Fitting a minibinder to a mixed hydrophobic and charged surface

A protein surface that sets aliphatic and aromatic side chains beside arginines, serines and a histidine poses two chemical problems at once. A binder has to cover the nonpolar groups, and it has to compensate any polar group that it cuts off from water. The target here, a rubrerythrin diiron-binding domain-containing protein from Synergistales, presents such a surface to an 88-residue minibinder. All structures and all shifts in binding described here are computed, and none has been checked by experiment.

The target sequence is: MELERKILEFALKMEKEARDFYLSAKNRVSNPNTKLLIDYLADWELSHCKFIEDQLNKIKSTGKWDTYAATEMDEETAQEILRKPWVEEELQTSLIADVSDISVLRMALSLERDFNNFYTKASQKIDQPDGKKVLNKLAGWEAEHMRIIDEQIKEMHRDFMAEMGFEPF

The starting design is: GEEEKKAREEVEIAIKNYGPENAPILLEALKKLVLAGMPDLKNDPQFMNDIAYYLLVFIEQILERGLSSEQVTKLANKAFDKIKKEHQ

The binder meets the target with its fourth and fifth helices and the loop between them. Each candidate is made by changing the running best, which at first is the starting design.

The first candidate carries V57D, at a fourth-helix valine that rests against the target's I102, R106 and H157. Modelled with the target, it is seemingly a far weaker binder. No reliable bound arrangement emerges. In this snug setting, a carboxylate probably gives up more in hydration and nonpolar contact than it recovers from the nearby arginine.

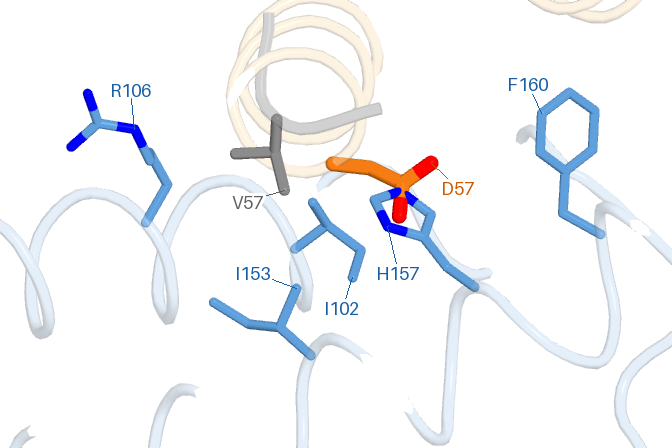
V57D is laid onto the earlier design's pose, with the old side chain in gray, the new one in orange and target residues I102, R106, I153, H157 and F160 in blue. Dashes in these pictures mark polar contacts in a single prediction; the description keeps to bonds found in a majority of the models.

D50R replaces a fourth-helix aspartate that forms a salt bridge with the target's R28 and hydrogen bonds with its S100 and S103. Predicted affinity drops sharply. The binder can no longer be placed with confidence, plausibly because two positive charges now meet where there was an ion pair.

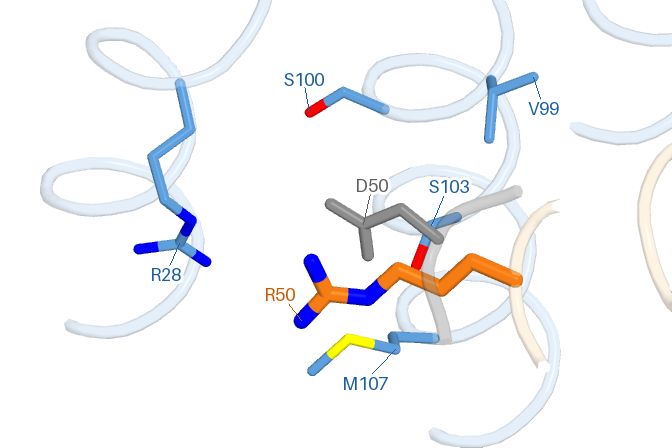
D50R is shown with target residues R28, V99, S100, S103 and M107.

The next candidate combines V57D with R65E. The valine lies against target I102, R106 and H157, while the arginine, at the end of the fourth helix, only grazes target M161 and F169. Built from the running best, this variant is predicted to be much the weaker binder. It has no dependable pose, and R65E evidently does not offset the aspartate in this background.

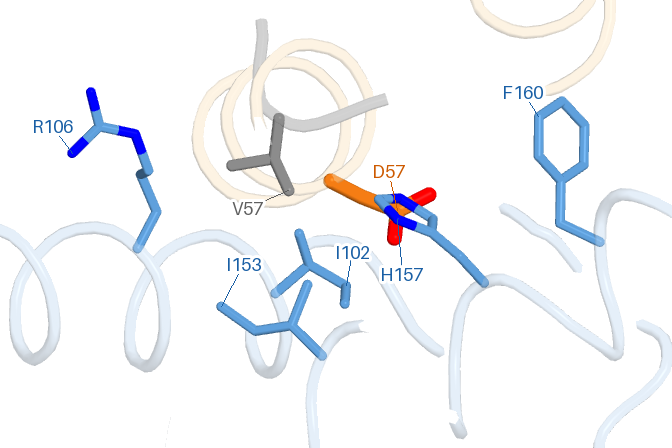
V57D is overlaid on the earlier pose near target I102, R106 and H157.

D50L puts a nonpolar side chain of similar size in place of the aspartate that engages target R28, S100 and S103. Computed affinity stands far below that of the running best. The complex is too uncertain to read, but leucine can supply neither a salt bridge nor side-chain hydrogen bonds, which suggests that filling this space is not enough.

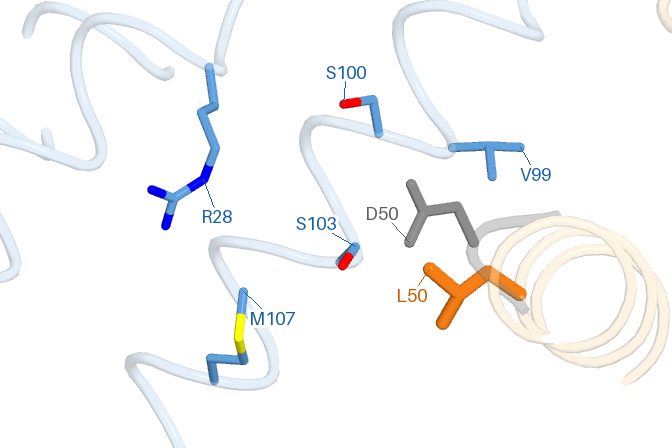
D50L is shown beside target R28, S100 and S103.

D50S alters the same aspartate and comes with I83M, at a fifth-helix isoleucine that touches target L95. The modelled interaction loses strength against the running best. S50 only brushes target V99 and S103, and the bridge to R28 is gone. The binder's M83 reaches target L95 and I96, and its F47 gains target S100, but its I51 leaves target V99, and its F58 packing and Q61 hydrogen bond to target H157 lapse. The missing charge is a likely cause, although the two changes cannot be separated.

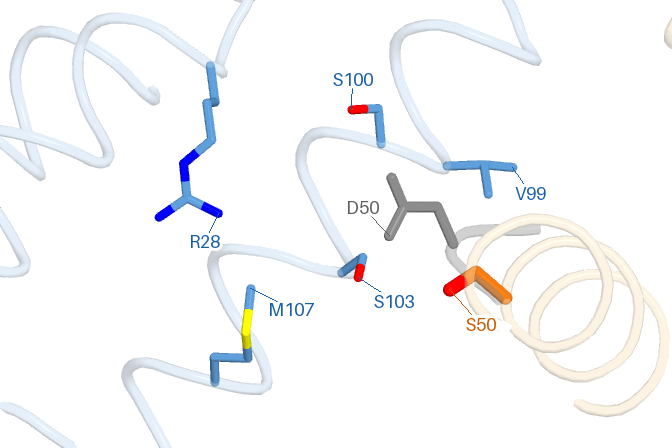
D50S is shown with target R28, V99, S100 and S103.

G66L adds a side chain to a loop glycine that has no lasting contact with the target. In the model, the variant appears to bind far more weakly. It finds no settled position, and lost contacts cannot explain this. Glycine may permit a backbone turn between the helices that leucine strains.

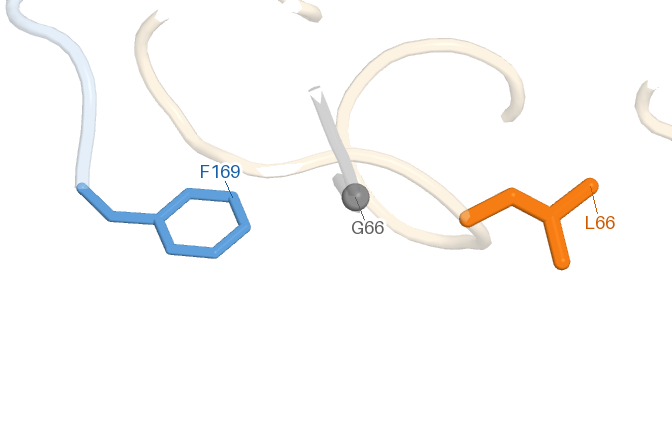
G66L is laid onto the earlier pose near target F169.

E60I and A79K change one residue on each helix. The glutamate pairs with target R106, and the alanine sits against target F160. The affinity prediction falls steeply. With no trustworthy complex, the cause could be the removed salt bridge, a long charged lysine crowding the phenyl ring, or both.

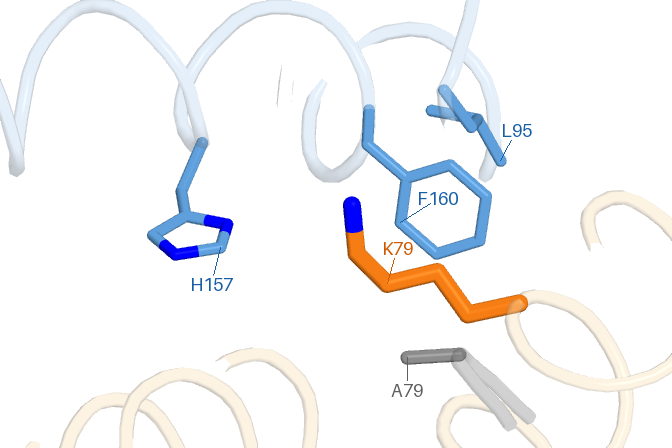
A79K is shown with target L95, H157 and F160.

F58I and G66I replace a fourth-helix ring that lies against target H157, F160 and M161, together with the loop glycine. Compared with the running best from which it is built, the variant is expected to bind much more weakly. Its placement is unresolved. Isoleucine probably covers less of the target than the flat ring does, and its branched side chain may also restrict the loop, so neither change can be singled out.

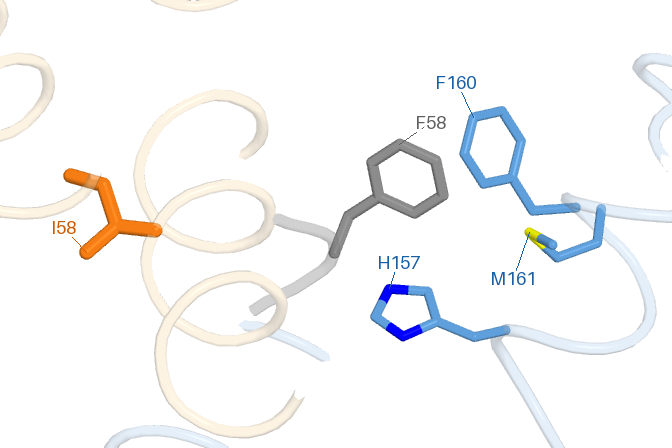
F58I is overlaid on the earlier pose among target H157, F160 and M161.

I83Q and E86N lie near the end of the fifth helix. The isoleucine touches target L95, while the glutamate nestles against target S94, L95 and I96, hydrogen bonding to the serine and to the backbone of the other two. Predicted affinity after these changes lies far below that of the running best. No convincing complex results. Glutamine is probably a poor partner for leucine, and the shorter, neutral asparagine may be unable to reproduce the hydrogen bonds.

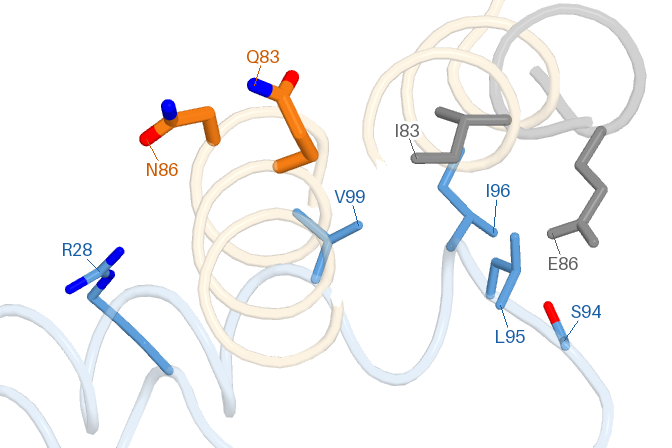
E86N and I83Q are laid onto the earlier pose near target S94, L95 and I96.

I51T changes a fourth-helix isoleucine that leans on target V99. The computed interaction loses a great deal of strength. The model offers no firm pose to inspect. Threonine keeps the branching but is smaller and carries a hydroxyl, so it may weaken this nonpolar contact or the binder's own packing.

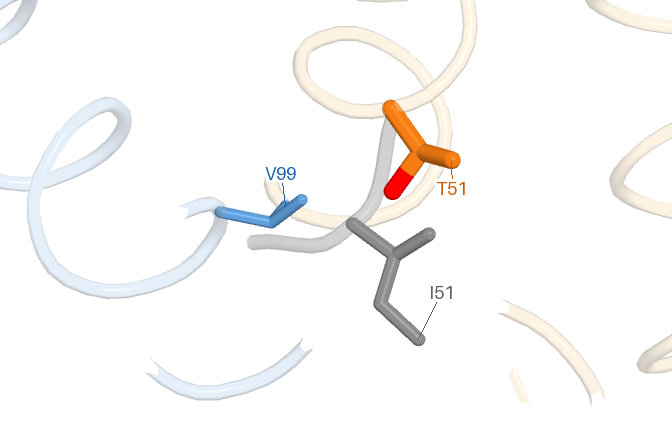
I51T is shown beside target V99.

Y54A and I83P replace a fourth-helix tyrosine that spans target L95, V99, I102 and H157, and the isoleucine next to target L95. Modelled in complex, the candidate seems a far weaker binder. It adopts no reliable binding mode. Alanine would leave a gap where the ring lay, proline tends to disrupt a helix, and either might suffice.

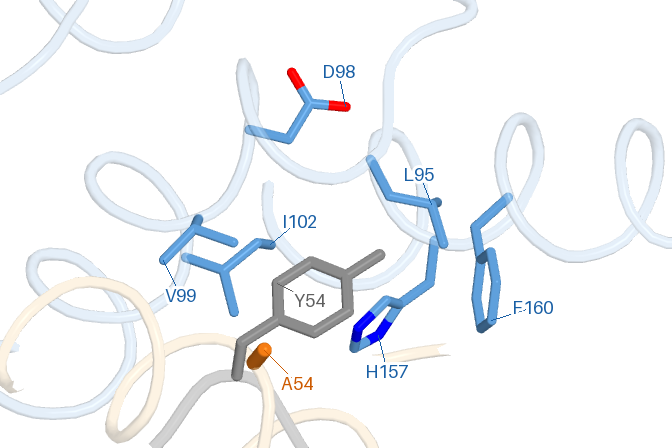
Y54A is overlaid on the earlier pose with target L95, V99, I102 and H157.

V57N puts a neutral amide in place of the valine against target I102, R106 and H157. Predicted affinity is down by a wide margin. The bound geometry is uncertain, but asparagine carries no charge, so the cost in this background seems to lie in setting a polar group where valine is closely packed.

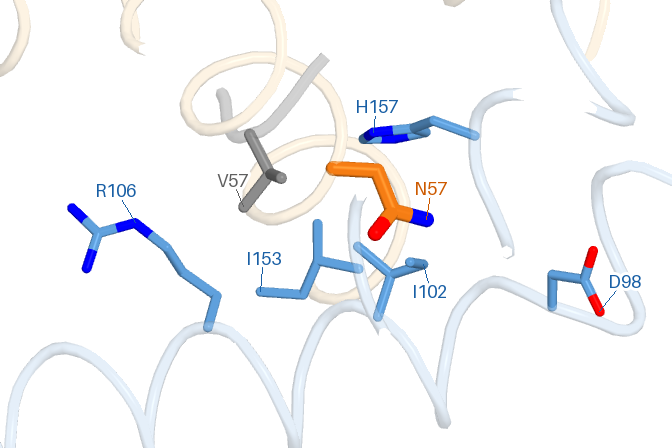
V57N is laid onto the earlier pose near target D98, I102, R106 and H157.

D50E and R65E lengthen the acid that engages target R28, S100 and S103, and reverse the charge of the arginine that skims target M161 and F169. Built from the running best, this variant is predicted to be the stronger binder. E50 keeps the bridge to target R28 and the hydrogen bond to S103, though not the one to S100, while E65 gains a salt bridge with target R158. Adding an ion pair while preserving the old one is a plausible explanation, but neither change is tested alone. Both are carried forward in the new running best.

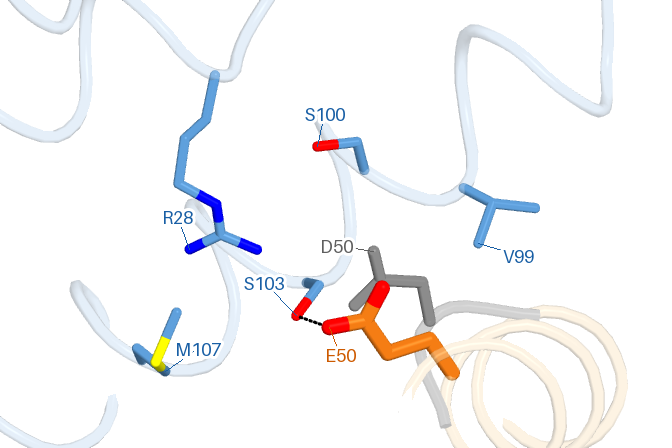
D50E is shown with target R28, V99, S100, S103 and M107.

V57D is next made in this design, where the valine touches only target H157. Computed affinity stands above that of the running best. D57 forms a salt bridge with target R106 and a hydrogen bond with target H157. The binder's Q61 gives up its own bond to that histidine, and its L75 gains contact with target M164. The change that was so costly in the starting design is now carried forward. A likely reason is that the two glutamates shift the fit, leaving the valine less packing to lose and letting an aspartate reach polar partners.

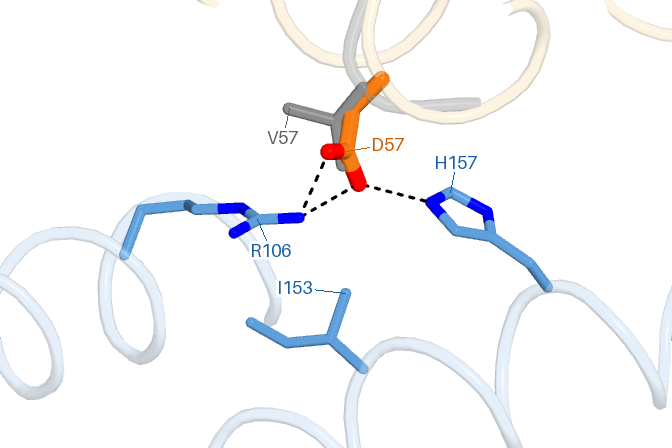
V57D is shown with target R106, I153 and H157.

E86L replaces the glutamate that, in the running best, touches target S94 and I96 and hydrogen bonds to S94 and the backbone of L95 and I96. The modelled interaction is far weaker than that of the running best. L86 merely rests against target L95. The binder's Y54 also gains L95, and its D57 presses against target R106 and H157 but loses the hydrogen bond to the latter. Binder I51 and I83 part from target V99 and I96, respectively. Nonpolar contact apparently cannot replace the polar anchor.

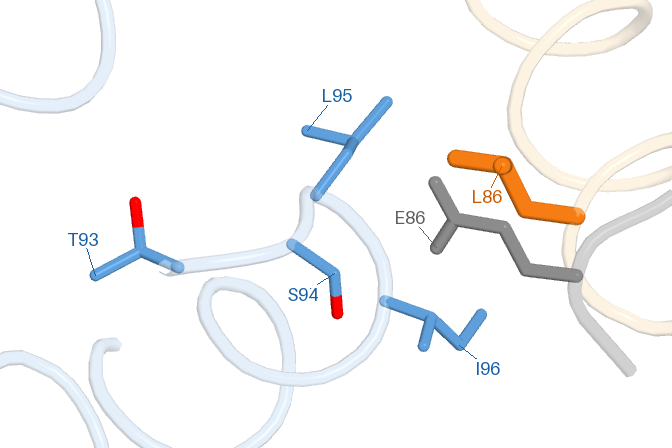
E86L is shown with target T93, S94, L95 and I96.

E86T puts a short hydroxyl-bearing side chain in place of the same glutamate, with its bonds to target S94, L95 and I96. Modelled with the target, it is seemingly a much weaker binder. T86 touches only target I96. Binder Y54 trades target D98 for F160, and binder F58 and A79 reach target M164, but I51 loses target V99 and D57 loses its bond to target H157. Polarity alone seems insufficient, and the site probably needs the reach and charge of glutamate.

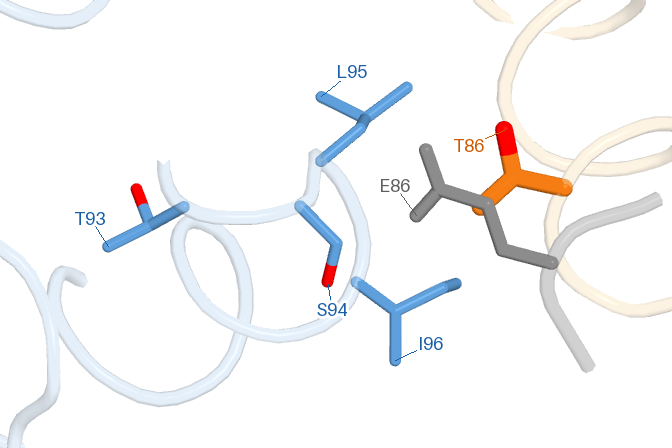
E86T is shown with target T93, S94, L95 and I96.

The best design overall carries D50E, V57D and R65E. It is predicted to bind far better than the starting design, and its interface is modelled with confidence.

Its sequence is: GEEEKKAREEVEIAIKNYGPENAPILLEALKKLVLAGMPDLKNDPQFMNEIAYYLLDFIEQILEEGLSSEQVTKLANKAFDKIKKEHQ

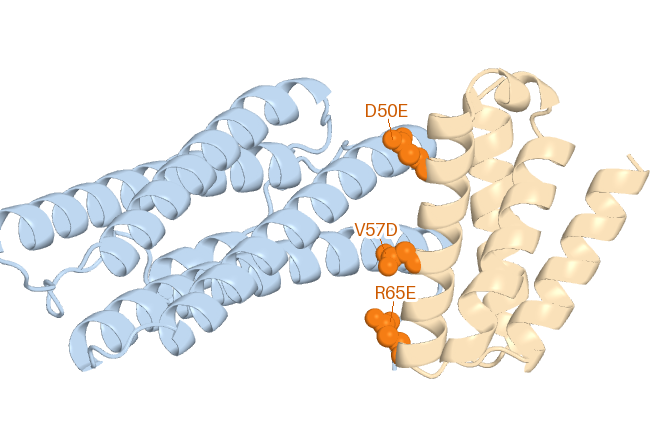
The final complex is shown with the target in pale blue, the binder in pale orange and the side chains that differ from the start as orange spheres.

The predictions favor a binder that covers this target's nonpolar surface and places acids at its polar groups. In the final model, binder Y54 and F58 lie across target V99, I102, H157, F160 and M161, supported by binder I51, A79 and I83. Glutamates at binder positions 50 and 65 meet target R28 and R158, and a glutamate at 86 holds target S94 and the adjoining backbone. An aspartate at 57 engages target R106 and H157, but among these candidates it is favored only when E50 and E65 are both present, and valine is otherwise preferred.

The predictions argue against removing the acid at 50 or 86, putting threonine at 51, or putting a bulky residue in place of the loop glycine at 66. Less directly, since these changes come in pairs, they favor keeping aromatic rings at 54 and 58, a small side chain at 79 and a nonpolar, helix-compatible one at 83.